Researcher: The target is bacterial large ribosomal subunit protein uL23: MRDPRTIILAPIITEKSMYLKEKYNQVSFWVDPSANKIEIKKAVEDLFKVKVVDVQTIRVKGKPKGGFRNPGRTSIRKKAIVRLAEGQTIEFFETL

The starting binder is a nanobody: QVQLVESGGGMVQPGGSLRLSCAASGFTFSDYWMSWVRRAPGKGPEWVSYIFWSNEFTIYADSVKGRFTISRDNAKNTLYLQMNSLKPEDTALYYCARVKGFKIGAYDYWGQGTQVTVSS

The predicted pose of the binder on its target:
């Protein structure tokens, strides 16, 4: 098993991702594009000490780069939507 | 022993630029999310920016978005904050902070801070 920190790159913190978290207990991450669902599940469980019941992945087009004269795109990114077991949660913000 | 040492603060005019550095030691720097936090006179601490494990993934407070850039050099155990288009309201003591338990707003170690003063 690879280092979980090489698999889970960052949480996705947007209005939509926070809505999914509130309504469906689904937490979104940017992940290594080469990671499969099994690696992602294990990494999330190891890092955040939770039980994961489902993982969905979405390939996301890279950003434009190279400017006008030499256009191109960065590498494809991968998003993971991870459903946590009932009664479990990941909190990315300190509550007061 | 964990140690974070900020530097690069100073006095600048509005519209000016500064680059802050934070030298980290006593822990595996690349394993931690890092943050810049500032404390303006008479105010509580305000998070400025977070960086996850690499430079590809950063977030910023709305008040600094587009003007500040957080970065890290994991080979040199150093965190940076490039501050452009500085405004008087950016005047504060700026801290380098290590994020506790992957929770934004929770920090287990801080530096001593470096003063940034923006005035004409």
């Amino acid at each position: 098993m690879r280092d979980p920190r090489t698999i889970i790159l960052a949480p996705i913190i947007t209005e939509k991702s926070m809505y999914l978290k509130e309504k469906y207990n689904q937490v979104s991450f940017w992940v290594d594009p080469s990671a499969n669902k099994i690696e992602i599940k294990k990494a999330v469980e190891d890092l955040f000490k939770v039980k994961v019941v489902d993982v969905q992945t979405i390939r996301v087009k890279g950003k434009p780069k190279g400017g006008f004269r030499n256009p191109g795109r960065t590498s494809i990114r991968k998003k993971a939507i991870v459903r946590l077991a009932e009664g479990q949660t990941i909190e990315f913000f300190e509550t007061l | 022993q964990v140690q974070l040492v900020e530097s690069g603060g100073g006095m600048v005019q509005p519209g000016g630029s500064l680059r802050l550095s934070c030298a980290a030691s006593g822990f595996t720097f690349s394993d931690y999310w890092m943050s810049w936090v500032r404390r303006a006179p008479g105010k509580g601490p305000e998070w400025v920016s977070y960086i996850f494990w690499s430079n590809e993934f950063t977030i910023y407070a709305d008040s600094v978005k587009g003007r500040f850039t957080i970065s890290r050099d994991n080979a040199k155990n150093t965190l940076y904050l490039q501050m452009n288009s500085l405004k008087p309201e950016d005047t504060a003591l700026y801290y380098c902070a290590r994020v506790k338990g992957f929770k934004i707003g929770a920090y287990d170690y801080w530096g001593q801070g470096t003063q940034v003063t923006v005035s004409s």

Modeller: Every structure and binding outcome here is predicted rather than measured.

Researcher: Numbering sequentially along each chain, the first step is p.Ile104Leu in the binder's CDR3. What happens?

Modeller: Predicted affinity increases, and this becomes the current lead. Like isoleucine, leucine forms backbone-to-backbone hydrogen bonds with target Phe92 and Glu94 and rests against Phe93, while binder Lys103 loses contact with target Glu91. The contacts don't explain the gain, though branching farther from the backbone may ease the fit.

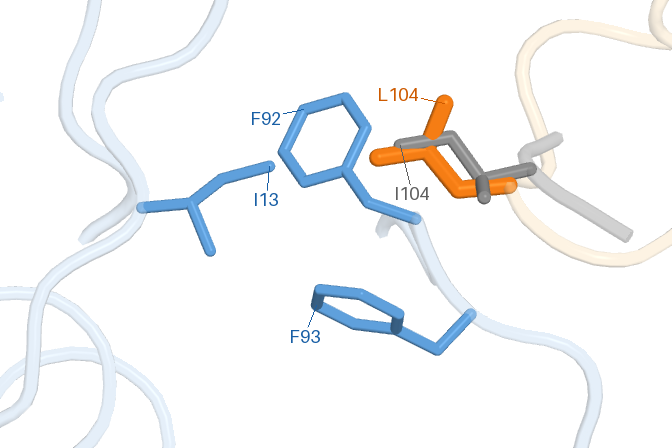
The replacement p.Ile104Leu, old side chain in gray and new in orange, with target Ile13, Phe92 and Phe93 in blue. Here and below, any dashes link polar atoms that lie close in one sampled model; the text follows the consensus of the predictions, so the two can differ.

Researcher: With Leu104 carried forward, what does p.Lys103Tyr + p.Leu104Gln do?

Modeller: It ranks worse. Lys103 lies against target Phe93 and Glu94, whereas tyrosine only grazes Glu91. Glutamine trades leucine's backbone pairing and nonpolar contact for a backbone hydrogen bond to target Glu91. The binder shifts, bringing its Tyr50 against target Phe92 and Leu96. Neither replacement can be blamed separately.

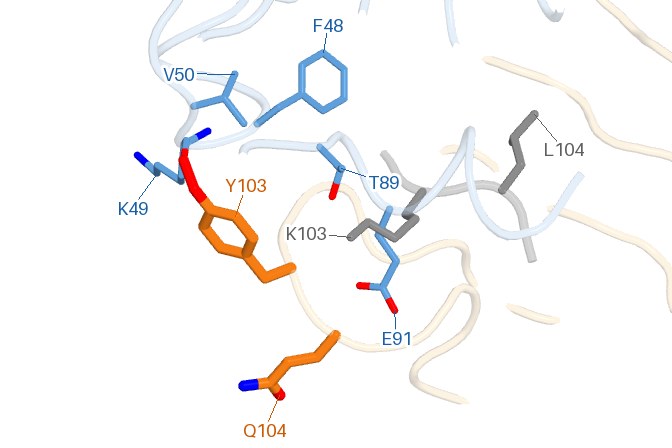
The p.Lys103Tyr + p.Leu104Gln pair near target Phe48, Thr89 and Glu91, with the old binder overlaid on the new pose.

Researcher: And p.Leu104Phe?

Modeller: That is a poorer predicted binder. The ring reaches target Phe92, Thr95 and Leu96, and a backbone hydrogen bond to Thr95 replaces those to Phe92 and Glu94. Binder Lys103 also leaves target Phe93 and Glu94. The bulkier side chain seems to fit only at the expense of the backbone pairing.

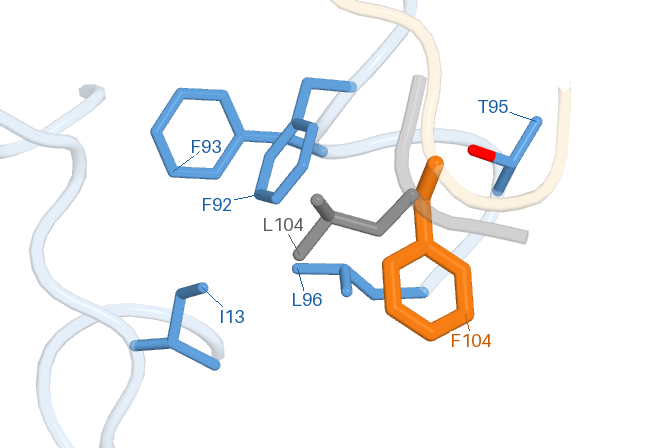
The p.Leu104Phe site with target Phe92, Phe93, Thr95 and Leu96.

Researcher: What about p.Trp53Leu in CDR2?

Modeller: Predicted affinity decreases sharply. Tryptophan spans target Arg5, Ile8, Leu9 and Leu47. With leucine the binder cannot be placed reliably, so there are no new contacts to interpret. Leucine is hydrophobic too, but probably too small to cover that patch.

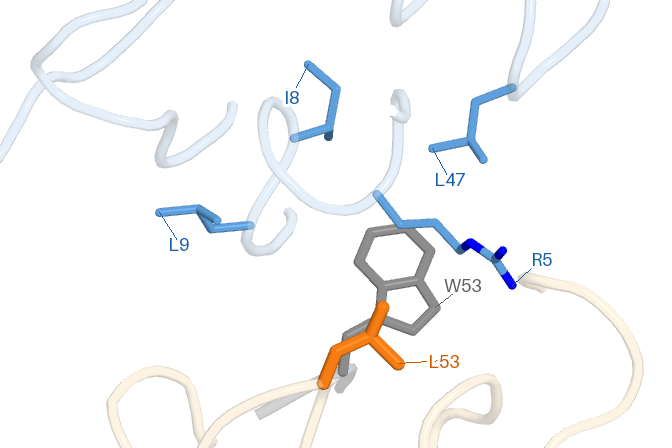
The p.Trp53Leu site with target Arg5, Ile8, Leu9 and Leu47.

Researcher: In the same loop, how does p.Phe57Ile fare?

Modeller: The predicted effect is negative. Phenylalanine sits against target Leu9, Ala10 and Trp30, and isoleucine keeps Ala10 and Trp30 but misses Leu9. Binder Trp53 also loses target Leu9, and binder Phe102 loses target Leu47. A flat ring may cover these strand residues better than a branched chain.

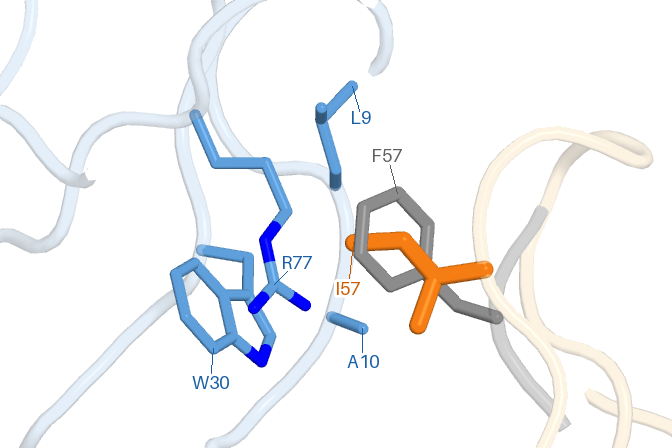
Target Leu9, Ala10, Trp30 and Arg77 around p.Phe57Ile.

Researcher: Back in CDR3, what comes of p.Phe102Val + p.Leu104Phe?

Modeller: It ranks far worse than the current lead. Phe102 touches target Leu47 and Phe48, but valine reaches only Phe48. Phe104 again abandons the original backbone pairing, and a new salt bridge from binder Lys103 to target Glu91 doesn't compensate. Since p.Leu104Phe alone costs less, valine appears to add to the loss.

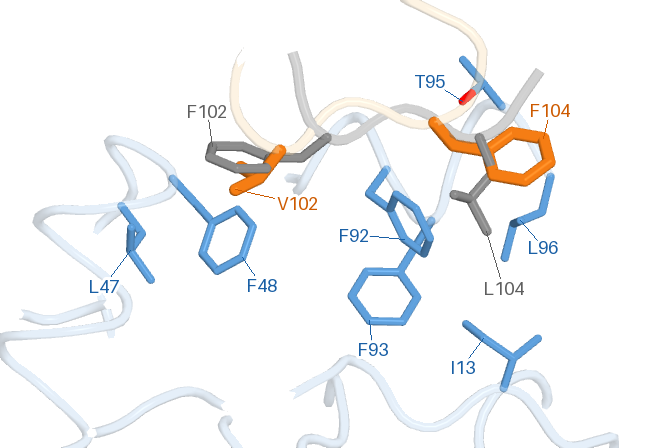
The p.Phe102Val + p.Leu104Phe pair with target Leu47, Phe48, Phe92, Thr95 and Leu96.

Researcher: And p.Phe102Val by itself?

Modeller: It is a much poorer predicted binder. No trustworthy arrangement emerges to compare with phenylalanine's contacts on target Leu47 and Phe48. This replacement is enough for a large loss, plausibly because valine is too short to cover those hydrophobic helix residues.

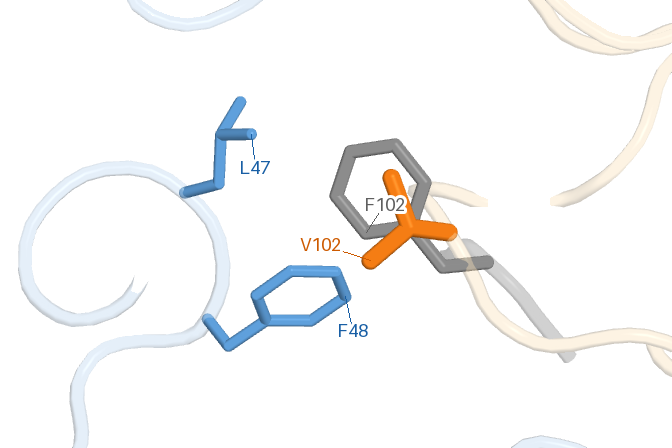
The p.Phe102Val site beside target Leu47 and Phe48.

Researcher: What does p.Phe57Leu + p.Gly105Ala do across CDR2 and CDR3?

Modeller: The predicted effect is strongly negative. In the current lead, Phe57 covers target Leu9, Ala10 and Trp30, while Gly105 just brushes target Glu94. The variant's placement is too uncertain to assign contacts. Losing the ring or glycine's backbone freedom could each matter, and this step cannot separate them.

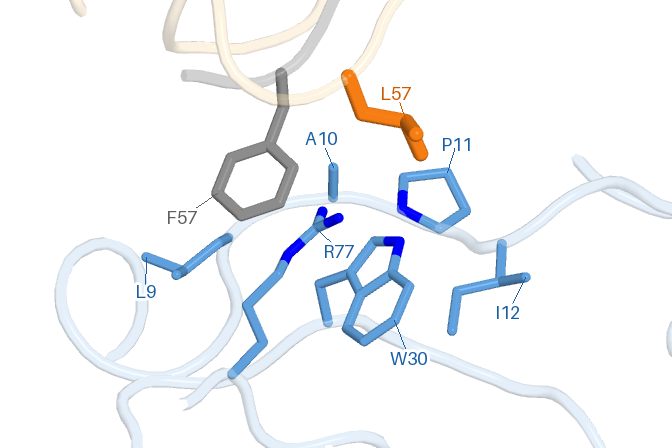
The p.Phe57Leu site with target Leu9, Ala10, Pro11 and Trp30.

Researcher: How about p.Trp53Val?

Modeller: That ranks far worse. Of tryptophan's target partners, Arg5, Ile8, Leu9 and Leu47, valine retains only Leu9. Binder Trp33 also loses target Phe92, and binder Lys103 loses target Phe93. Together with the leucine result, this suggests that position 53 needs a broad surface as well as hydrophobicity.

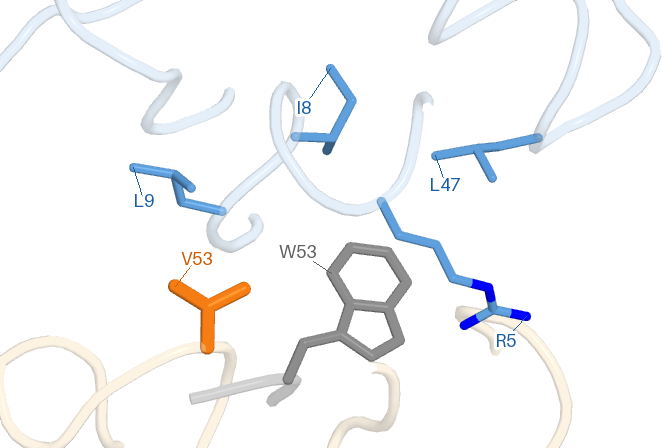
Target Arg5, Ile8, Leu9 and Leu47 around p.Trp53Val.

Researcher: What happens with p.Glu56Tyr + p.Leu104Val, in CDR2 and CDR3?

Modeller: Predicted affinity decreases greatly. Glu56 only skims target Arg77, whereas tyrosine settles on target Leu9, which binder Trp53 and Phe57 both leave as the binder moves. Valine touches target Phe92 but lacks leucine's backbone hydrogen bonds and Phe93 contact. Both loops are disturbed, so either replacement could contribute.

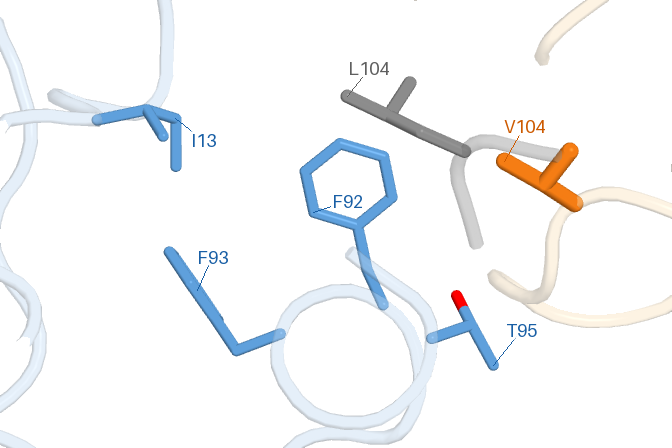
The p.Leu104Val site with target Ile13, Phe92, Phe93 and Thr95.

Researcher: And p.Phe57Arg?

Modeller: The result is a far poorer predicted binder. Arginine meets target Leu9, Ala10 and Trp30 just as phenylalanine does, so the contacts don't account for it. One possibility is the cost of holding a positive charge against a nonpolar surface near target Arg77.

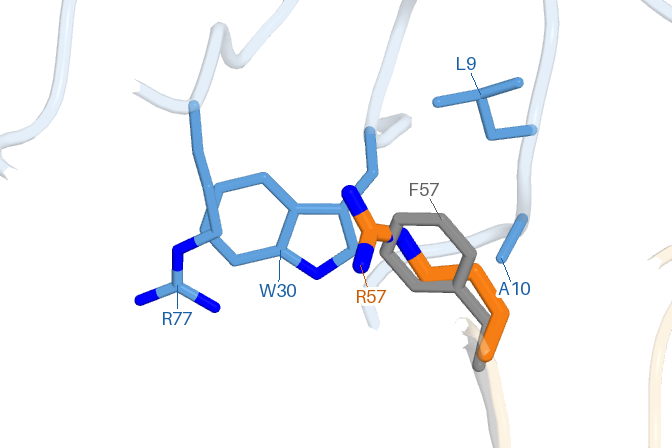
The p.Phe57Arg site with target Leu9, Ala10, Trp30 and Arg77.

Researcher: What does p.Glu56Tyr do alone?

Modeller: It ranks much worse. In place of glutamate's faint contact with target Arg77, tyrosine takes up Leu9, Ala10 and Trp30, the patch binder Phe57 normally occupies. The binder repositions: its Trp53 and Phe57 lose target Leu9, its Trp33 loses target Pro11, and its Asp31 approaches the similarly charged target Asp3. The added ring may be competing with its neighbour.

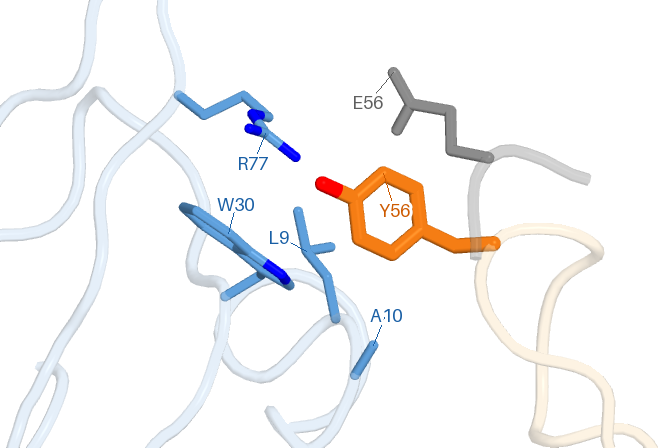
Target Leu9, Ala10, Trp30 and Arg77 around p.Glu56Tyr.

Researcher: And the adjacent pair p.Glu56Tyr + p.Phe57Tyr?

Modeller: Predicted affinity is essentially unchanged, and the current lead stays. The tyrosines divide Phe57's patch, with Tyr56 on target Leu9 and Tyr57 on target Ala10 and Trp30. Adding p.Phe57Tyr thus offsets the penalty of p.Glu56Tyr, perhaps because the rings can share the surface without moving the binder.

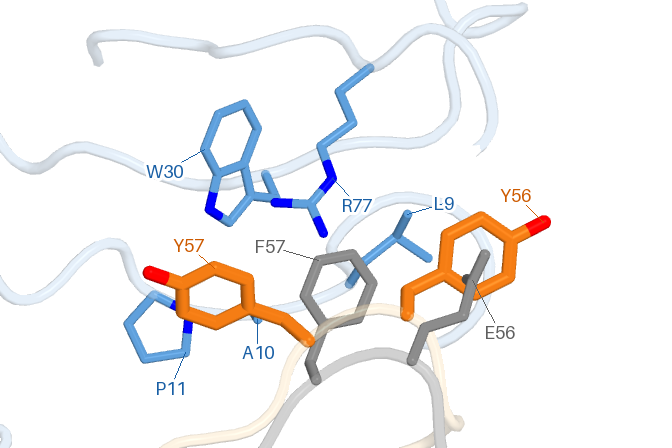
The p.Glu56Tyr + p.Phe57Tyr pair with target Leu9, Ala10, Trp30 and Arg77.

Researcher: In CDR3, how does p.Lys103Gly + p.Leu104Ile compare?

Modeller: Its predicted effect is heavily negative. Glycine gives up lysine's contacts with target Phe93 and Glu94, and hardly reaches Ile90, Glu91 and Phe92. Isoleucine loses the backbone pairing, merely grazing target Leu47 and Glu91 as the binder shifts. Ile104 supports that pairing in the starting design, so flexible glycine may be loosening the loop.

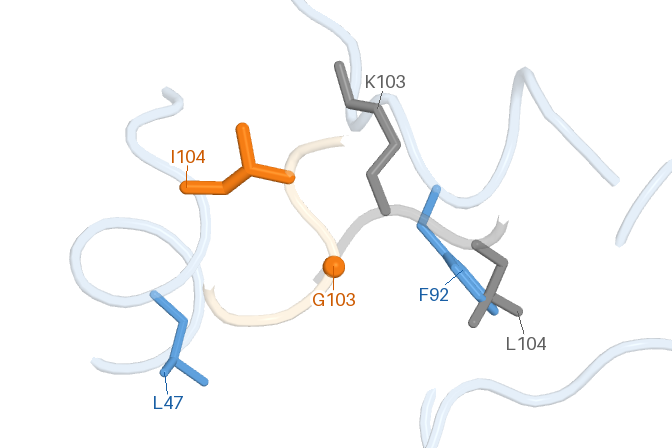
The p.Lys103Gly + p.Leu104Ile pair near target Leu47 and Phe92, with the old binder overlaid on the new pose.

Researcher: What about p.Lys103Ser + p.Leu104Ile?

Modeller: Predicted affinity decreases steeply. Isoleucine keeps the backbone bonds to target Phe92 and Glu94 and touches Phe92 and Phe93. Serine hydrogen-bonds to the backbone of target Glu91 but lacks lysine's contacts with Phe93 and Glu94. Lysine's long chain may matter, although returning to Ile104 carries its own cost.

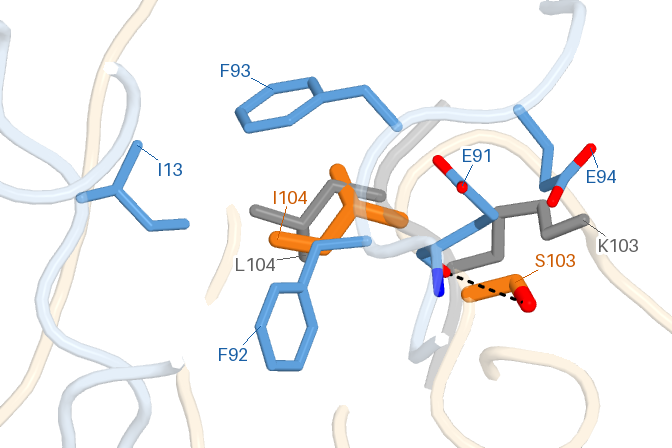
The p.Lys103Ser + p.Leu104Ile pair with target Glu91, Phe92, Phe93 and Glu94.

Researcher: What comes of p.Ser30Arg + p.Phe102Tyr, in CDR1 and CDR3?

Modeller: This is a better predicted binder and becomes the current lead. Tyrosine preserves the ring contacts with target Leu47 and Phe48 and adds a hydrogen bond to target Arg5. Neither serine nor arginine at binder position 30 touches the target consistently. The visible change is at Tyr102, but neither replacement is tried alone, so the gain belongs to the pair.

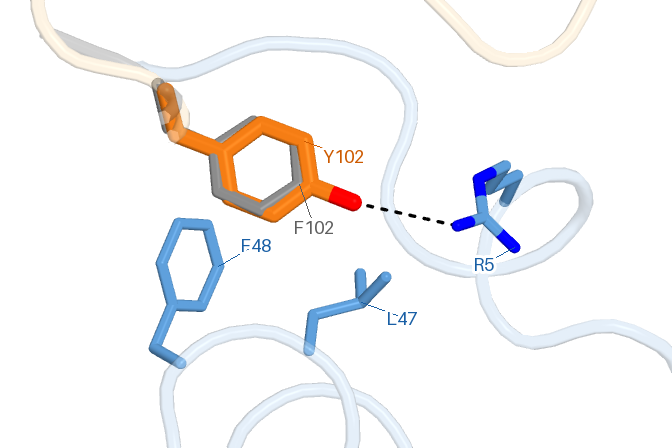
The p.Phe102Tyr site with target Arg5, Leu47 and Phe48.

Researcher: With Arg30, Tyr102 and Leu104 in the binder, what does p.Asp31Tyr in CDR1 do?

Modeller: Predicted affinity increases, and the replacement is kept. Both side chains lean on target Arg5, and binder Tyr102 loses its hydrogen bond to that residue, so the contacts offer no clear explanation. Tyrosine may give the arginine a broader face to lie against, or relieve repulsion from target Asp3.

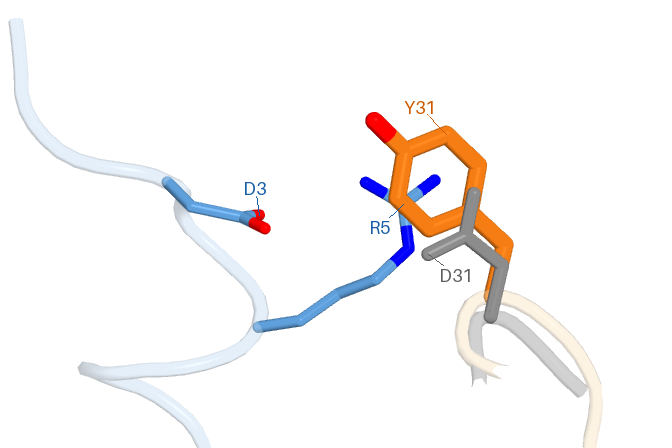
The p.Asp31Tyr site beside target Asp3 and Arg5.

Researcher: Which design is best overall?

Modeller: The one carrying p.Ser30Arg + p.Asp31Tyr + p.Phe102Tyr + p.Ile104Leu. It ranks far better than the start, and its interface is predicted with confidence.

Its sequence is: QVQLVESGGGMVQPGGSLRLSCAASGFTFRYYWMSWVRRAPGKGPEWVSYIFWSNEFTIYADSVKGRFTISRDNAKNTLYLQMNSLKPEDTALYYCARVKGYKLGAYDYWGQGTQVTVSS

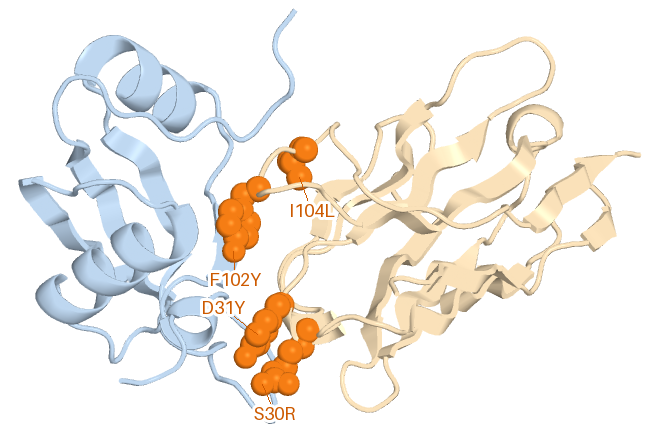
The final complex, target in pale blue and binder in pale orange, with side chains that differ from the start as orange spheres.

Researcher: So what does this target want from a binder?

Modeller: The predictions favor broad aromatic side chains over its largely hydrophobic surface. That means binder Trp53 across target Arg5, Ile8, Leu9 and Leu47, a ring at binder position 57 over target Leu9, Ala10 and Trp30, and another at binder position 102 on target Leu47 and Phe48. Tyrosine is preferred to aspartate at binder position 31, beside target Arg5. Binder Trp33 and Phe52 both meet target Pro11, though neither is varied.

They also favor CDR3 backbone pairing with target Phe92 and Glu94, with leucine the best residue tried at binder position 104 and the long Lys103 next to it. They weigh against smaller aliphatic residues at binder positions 53, 57 and 102, arginine at 57, phenylalanine at 104, and tyrosine at 56 beside an unchanged Phe57. Shortening Lys103 looks unfavorable too, though that evidence comes only from paired replacements. New contacts that displace the binder or break its backbone pairing consistently come with lower predicted affinity.